Researcher: How does a nanobody grip a site where charged helical side chains lie beside hydrophobic groups, exposed strand backbone and the chain's N-terminus? The target is an antibiotic biosynthesis monooxygenase from Gammaproteobacteria.

Target sequence: MSQILKNLPVGSYAVIFPSISSGVDEEGHEKMLAELYGRVQEIEGFLGLESAPGSPFKLAVAYFDSLESINTWRQNSKHIAAKEKARSTWLEDWQIRICRIEDIYGK

Starting nanobody: EVQLVESGGGQVETGGSLRLSCQASGSITSFEFMAWFRQRPGKEREFVATIFNRGGSTTYGSSVKGRFTISRDNAKSTVYLQMNSLKPEDTAVYYCYAFASGYNSWGQGTQVTVSS

Structure prediction before any mutation:
């Protein structure tokens, strides 16, 4: 049931998360992924999440209405990661890129 | 819109078993994963179990691993949570969750109460 998110406003923020899996402890990684994806839904200002699952490369983009809501999610995600194995166990490489959306067009 | 409806909650004694069901109004095979979360009194919602569509892999929260089993029946569009060896700490509202890119759905929850 994948969809392209609609009604994202110009000026909202994209948090872009490319990663390369290490292949270590896939069970723990899947648990953390499901927990984070379920928990981010509760963040005020969260607008949606689009993902391209894969192995070893994965790409996820979370959308937020403000830098403040991104910071709230960042603090919550640190708590979840601290309860599970460190992100360095599961990911060989990763980045987070925080971008403001300047224009939207398409179908 | 896919709706999720939980059932099977209720009251059970310590050591007992319950099976929760989550029926979707549409196909569950298009979701990346389905999961159970729970909210214990006064606590934040917490992860319980997940089943991924591709490969069918399952994972569990540490407090329930070995006691709970998540499974699915694609033909009935239903995900299950078999809960064995229940403890008072398992008392919570249990929520079904389904995720796909750009879309997600939560059920309204079903109460499980484990008495001493």

Modeller: All structures and binding effects here are computed rather than measured. Numbering is sequential along each chain, not by an antibody scheme. The binder's CDR1 and CDR3 meet the target's N-terminus and strand, while CDR2 and the framework cover a helix. Each candidate is built on, and compared with, the best design so far, the incumbent.

Researcher: What does G102S do in CDR3?

Modeller: Predicted affinity decreases sharply. The binder's Gly102 forms a backbone hydrogen bond with the target's Leu49, and with serine no reliable complex emerges. This close approach may need glycine's small size or its unusual backbone freedom.

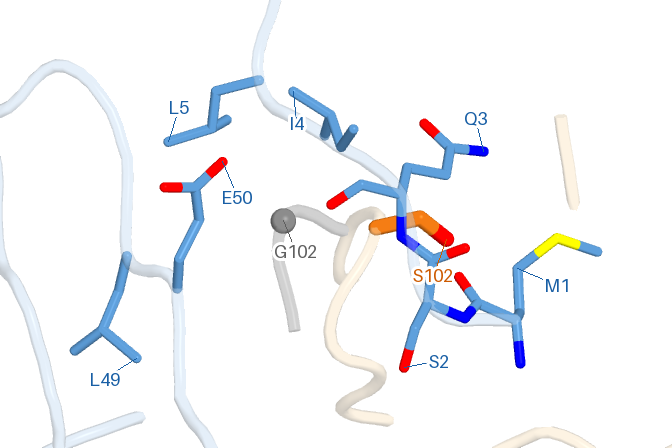
G102S overlaid on the earlier pose near target Gln3, Leu49 and Glu50, with the old side chain gray, the new one orange and target residues blue. Dashes in these pictures mark polar contacts in a single prediction; only those that persist from model to model count as bonds in the text.

Researcher: And F99D, in the same loop?

Modeller: It is predicted to be very harmful. Phe99 rests against the target's Tyr37 and Leu49, whereas the aspartate version has no dependable placement. A short, charged group is probably a poor cover for that hydrophobic patch.

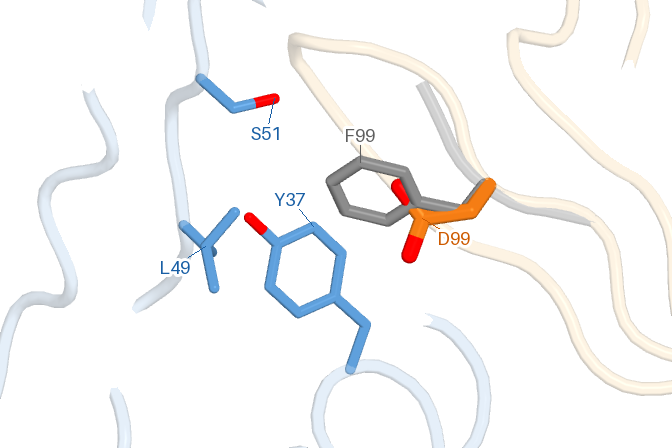
F99D overlaid on the earlier pose beside target Tyr37, Leu49 and Ser51.

Researcher: How does S30T/F33Y/T59K/Y97E fare?

Modeller: It comes out far behind in the prediction, with its binding mode unresolved. The original residues span all three CDRs: Ser30 meets the target's Met1, Phe33 its Ala34 and Tyr37, Thr59 its Glu27 and Lys31, and Tyr97 its Gly38 and Gln41. This candidate cannot separate their effects.

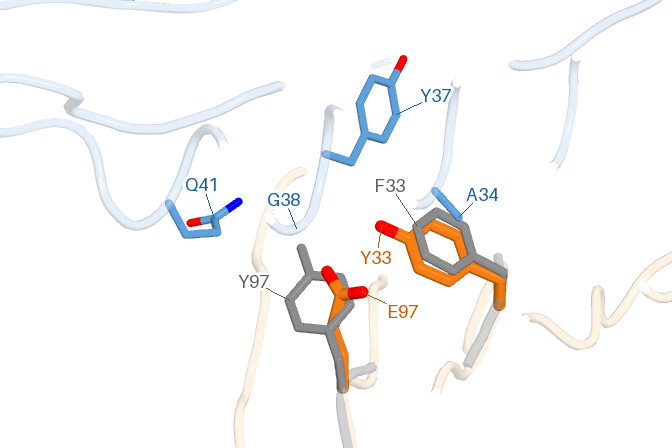
F33Y and Y97E overlaid on the earlier pose with target Ala34, Tyr37, Gly38 and Gln41.

Researcher: What about T59K alone?

Modeller: Computed binding goes down steeply, so this substitution could account for the previous loss by itself. Thr59 in CDR2 fits against the target's Glu27 and Lys31. Lysine might pair with the glutamate, but no trustworthy complex appears, perhaps because it is too long or is repelled by the target's own lysine.

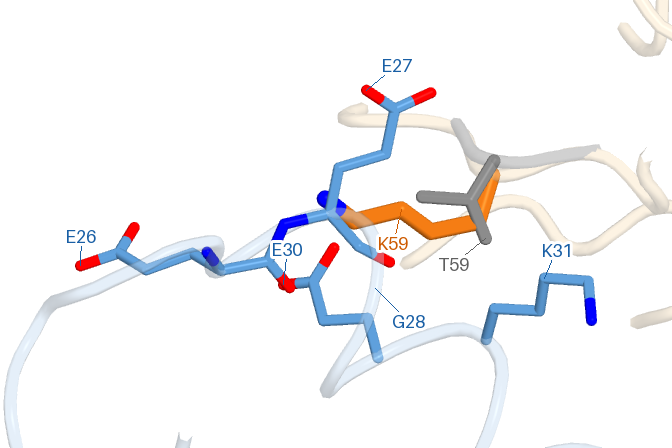
T59K overlaid on the earlier pose near target Glu27, Glu30 and Lys31.

Researcher: Staying in CDR2, what comes of F52I?

Modeller: Predicted affinity decreases. Isoleucine touches the target's Glu30 as phenylalanine does, but the binder's Ser57 loses its hydrogen bond to that glutamate. The flat ring may help position Glu30 for this bond.

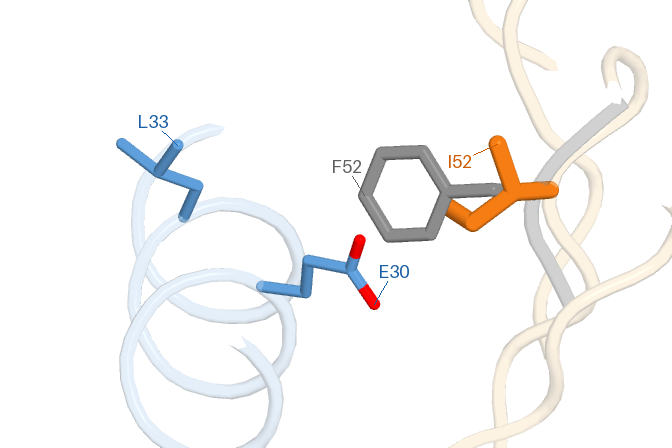
F52I beside target Glu30 and Leu33.

Researcher: How does F99E compare with the incumbent?

Modeller: It falls far behind in the prediction. The ring's contacts with target Tyr37 and Leu49 give way to an uncertain arrangement. Glutamate reaches farther than aspartate, so short reach alone seems not to explain the earlier loss.

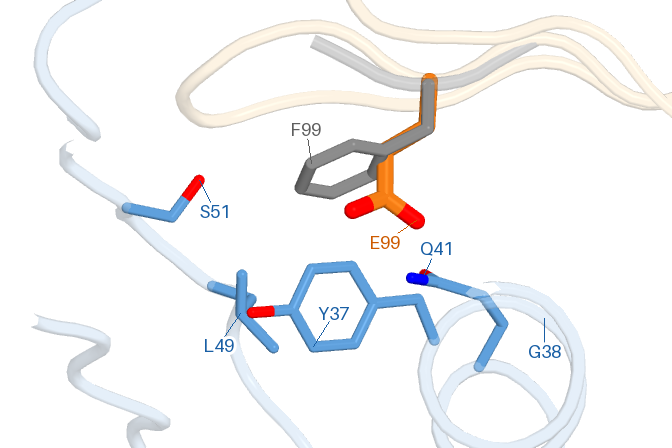
F99E overlaid on the earlier pose near target Tyr37, Gln41 and Leu49.

Researcher: What happens with E32L in CDR1?

Modeller: It is predicted to be strongly harmful. Glu32 hydrogen-bonds to the target's Ser51 and lies against its Pro53. Leucine cannot make that side-chain bond, and the complex becomes doubtful, suggesting that hydrophobic contact alone is insufficient here.

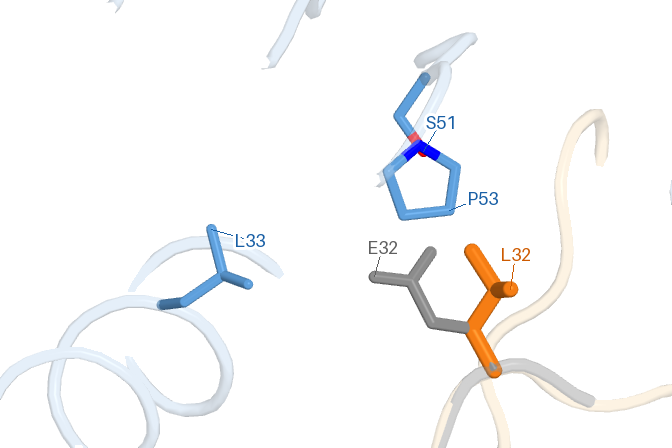
E32L overlaid on the earlier pose with target Leu33, Ser51 and Pro53.

Researcher: And E32N/Y97L/F99Y/S101K?

Modeller: Computed binding goes down, and the nanobody sits differently. Asn32 leaves the target's Ser51 and Pro53 to bond with its Glu44 and Phe46 backbone. Leu97 moves to target Asn7, and Tyr99 to target Leu8 and Leu47. Ser101's backbone-directed bonds to target Gln3 and Ser51 disappear, with Lys101 reaching target Gln41 and Phe46 instead. This says little about any single substitution in the original pose.

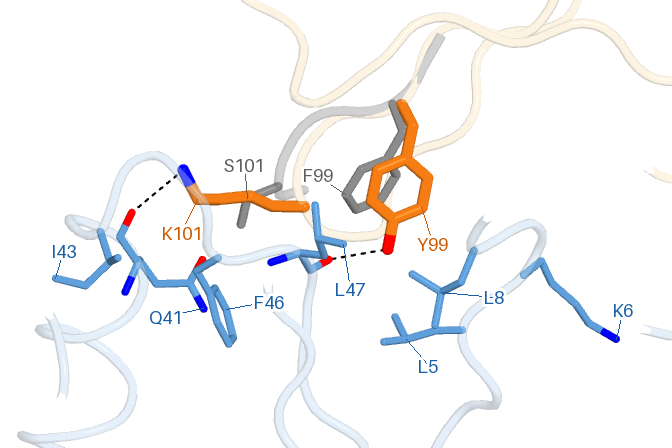
S101K and F99Y, with the old binder overlaid on the new pose, near target Leu8, Gln41, Phe46 and Leu47.

Researcher: What is the result of F99L?

Modeller: A large decrease in predicted affinity. Leucine is hydrophobic, yet it yields no credible replacement for the phenylalanine's fit against target Tyr37 and Leu49. Together with the acidic variants, this suggests that the patch favors a flat aromatic ring.

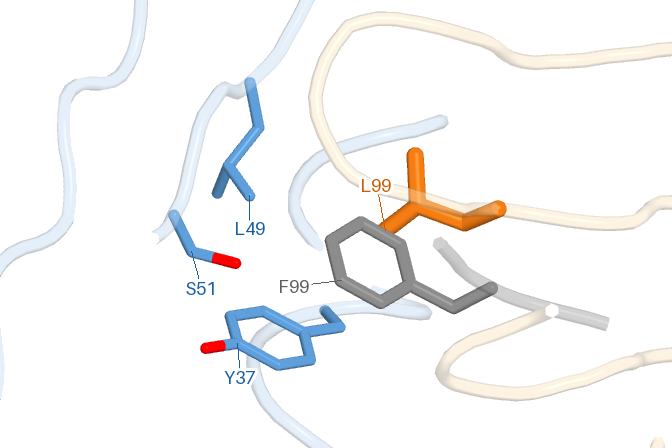
F99L with target Tyr37, Leu49 and Ser51.

Researcher: What about Y103S in CDR3?

Modeller: It is predicted to be harmless but brings no clear gain, so the incumbent stays. Tyr103 touches the target's Met1 and Gln3, while serine keeps only Gln3. This ring's contact with the methionine appears dispensable.

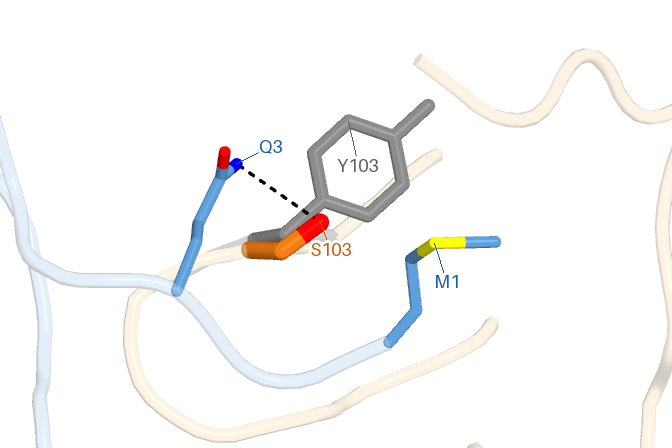
Y103S beside target Met1 and Gln3.

Researcher: And Y97R?

Modeller: That candidate comes out far behind in the prediction. Tyr97 lies over the target's Gly38 and Gln41 and hydrogen-bonds to the glutamine, while arginine leaves the docking uncertain. Glycine exposes a flat stretch of helix, which plausibly suits a ring better than a flexible, charged chain.

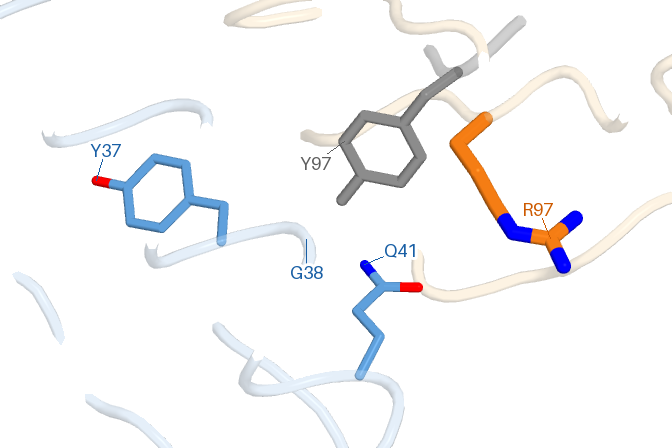
Y97R near target Tyr37, Gly38 and Gln41.

Researcher: How does S57Y do in CDR2?

Modeller: Computed binding drops heavily. Ser57 hydrogen-bonds to the target's Glu30, and no convincing complex forms with tyrosine. Both carry a hydroxyl, but tyrosine holds it much farther out, on a ring that may not fit.

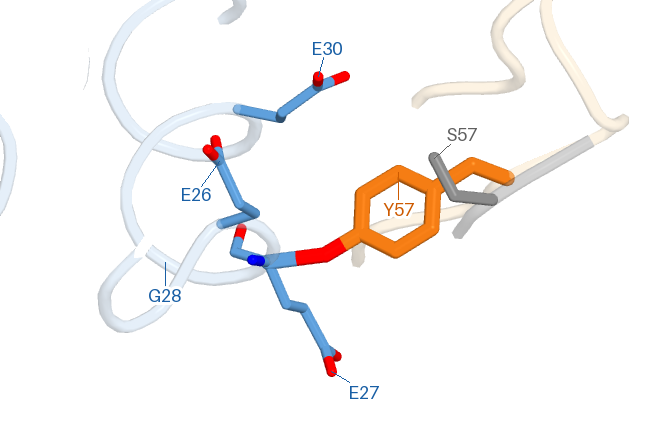
S57Y near target Glu26, Glu27 and Glu30.

Researcher: What does G55R do in that loop?

Modeller: Predicted affinity increases, making this the new incumbent. Gly55 has no persistent contact with the target, whereas arginine forms a salt bridge with target Glu30. Its long, positive side chain probably suits this acidic end of the helix, and it displaces no existing side-chain contact at position 55.

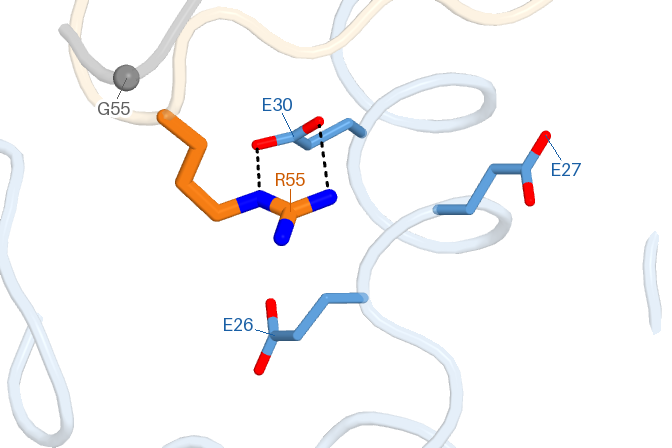
G55R with target Glu26, Glu27 and Glu30.

Researcher: With Arg55 carried forward, what about N104E?

Modeller: It is predicted to be very harmful. In the incumbent, Asn104 of CDR3 hydrogen-bonds to the target's Gln41. Glutamate leaves the binding mode unsettled, and its added length or charge could be responsible.

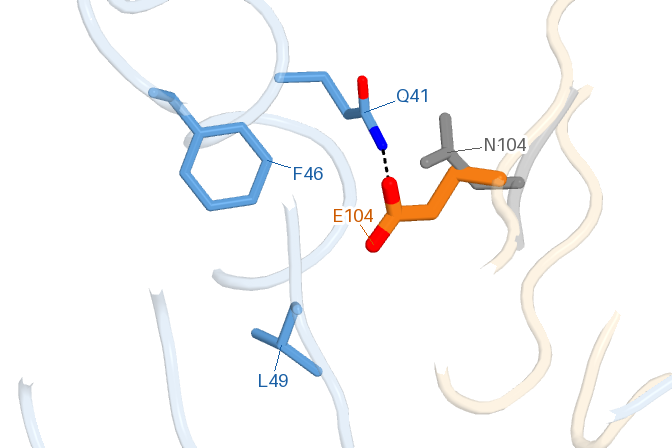
N104E near target Gln41, Phe46 and Leu49.

Researcher: And Y97F?

Modeller: Computed binding goes up, and Phe97 joins Arg55 in the incumbent. Tyrosine's hydrogen bonds to target Gln41 and the Tyr37 backbone vanish, but the ring still covers the target's Tyr37, Gly38 and Gln41. The lost bonds do not explain a gain. Possibly they fail to repay the cost of stripping water from the hydroxyl.

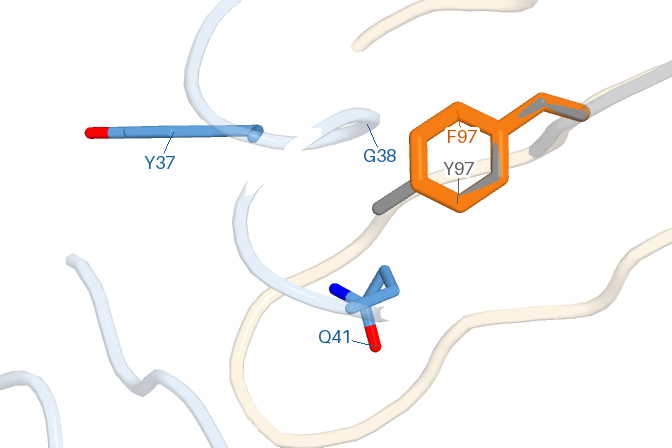
Y97F against target Tyr37, Gly38 and Gln41.

Researcher: What follows from S30D in CDR1?

Modeller: Predicted affinity is essentially unchanged, and the substitution is not kept. Both residues touch the target's Met1 and hydrogen-bond to its backbone, aspartate through its own backbone. A bond of that kind may depend little on the side chain.

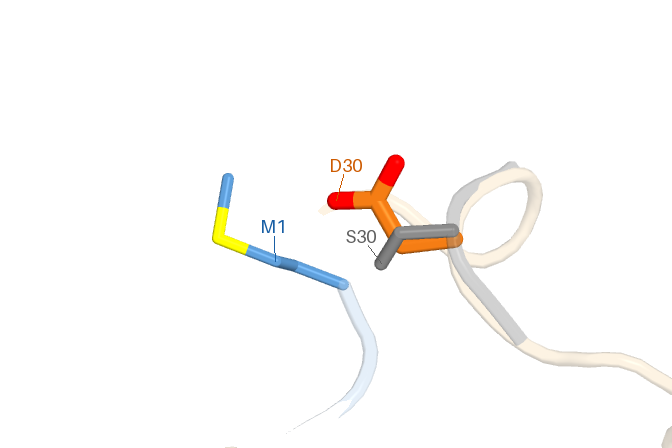
S30D beside target Met1.

Researcher: How about E32M/T50I/F99W/Y103S?

Modeller: It ends up far behind in the prediction, without a reliable pose. Methionine cannot keep the incumbent's Glu32 bond to target Ser51 or its salt bridge with target Lys58. Isoleucine adds bulk where Thr50 meets target Ala34, and tryptophan enlarges the ring against target Tyr37 and Leu49. Y103S was neutral earlier, which casts suspicion on the others without singling one out.

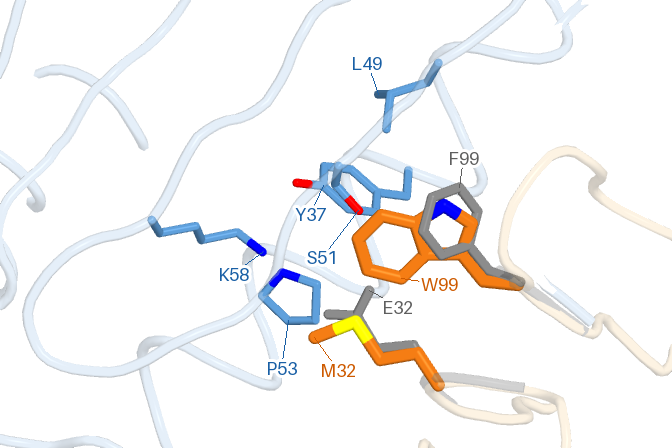
F99W and E32M overlaid on the earlier pose with target Tyr37, Leu49, Ser51, Pro53 and Lys58.

Researcher: And Y103Q?

Modeller: Computed binding goes down. Like serine, glutamine keeps the target's Gln3 and loses its Met1, but here the binder's Val2 and Phe31 also lose touch with that methionine. This wider loosening may be why the two substitutions differ.

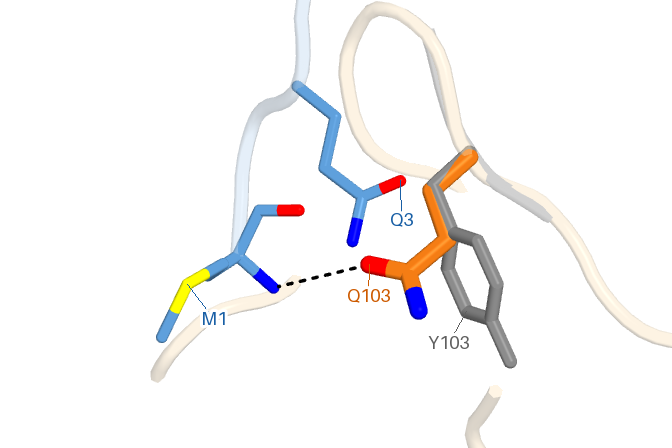
Y103Q beside target Met1 and Gln3.

Researcher: What does S30D/T59S/F99Y/N104S give?

Modeller: It comes out ahead in the prediction and becomes the incumbent. Asp30 holds the target's Met1 as before. Ser59 still touches target Lys31 and now hydrogen-bonds to the backbone of target Glu27. Tyr99 keeps the ring against target Tyr37 and Leu49 while adding a hydrogen bond to target Ser51, and Ser104 preserves the bond to target Gln41. The new bonds are plausible contributors, but only S30D appears alone, with no clear effect, so the gain belongs to the set.

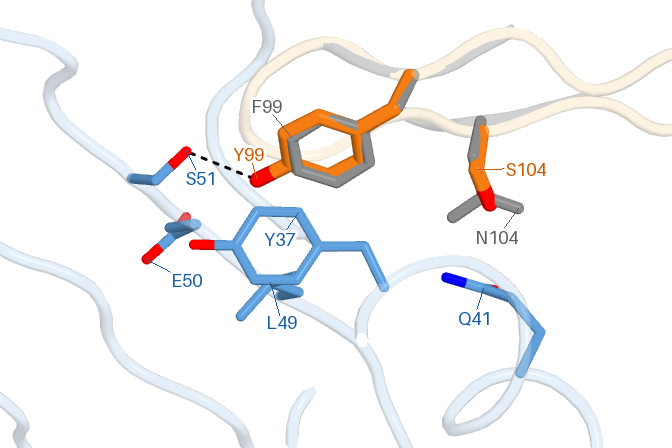
F99Y and N104S with target Tyr37, Gln41, Leu49 and Ser51.

Researcher: Which design is best overall?

Modeller: This last one, carrying S30D/G55R/T59S/Y97F/F99Y/N104S. Its predicted binding is far better than the start's, and its interface is modelled with confidence. Here Arg55 pairs with the target's Glu26 instead of Glu30.

Final nanobody: EVQLVESGGGQVETGGSLRLSCQASGSITDFEFMAWFRQRPGKEREFVATIFNRRGSTSYGSSVKGRFTISRDNAKSTVYLQMNSLKPEDTAVYYCFAYASGYSSWGQGTQVTVSS

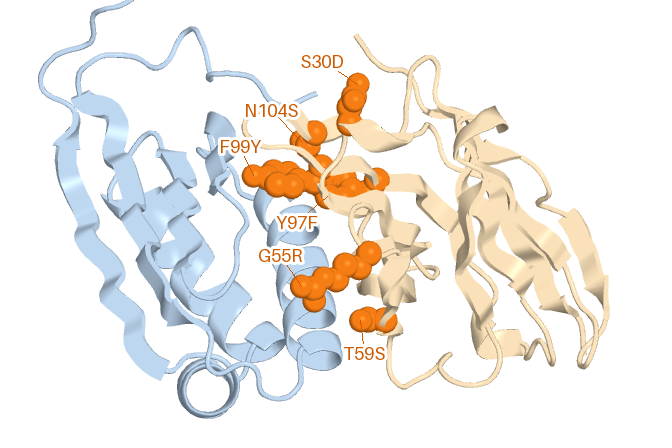
The whole final complex, target pale blue and binder pale orange, with side chains that differ from the start as orange spheres.

Researcher: So what does this target want from a binder?

Modeller: The predictions favor aromatic rings over the target's Tyr37, Gly38 and Leu49: phenylalanine at binder position 97, and phenylalanine or tyrosine at 99. They favor glycine at 102, where backbone meets backbone, and glutamate at 32, near the target's Ser51 and Lys58.

Along the acidic end of the helix, they favor arginine at binder position 55, phenylalanine at 52, and small hydroxyl side chains at 57 and 59. A small, neutral, polar residue at 104 serves the target's Gln41. Binder positions 30 and 103 allow some variation, apparently provided the target's Met1 stays held. The framework's Glu44, Arg45 and Lys65 form salt bridges with the target's Arg39, Glu42 and Glu27 in both the starting and final models, though no candidate tests them.

The predictions disfavor charge at binder positions 97 and 99, leucine at 32 or 99, and long or bulky replacements at 57, 59 and 104. An opposite charge nearby is no guarantee: the added positive charge that helps is at a position with no steady contact to lose.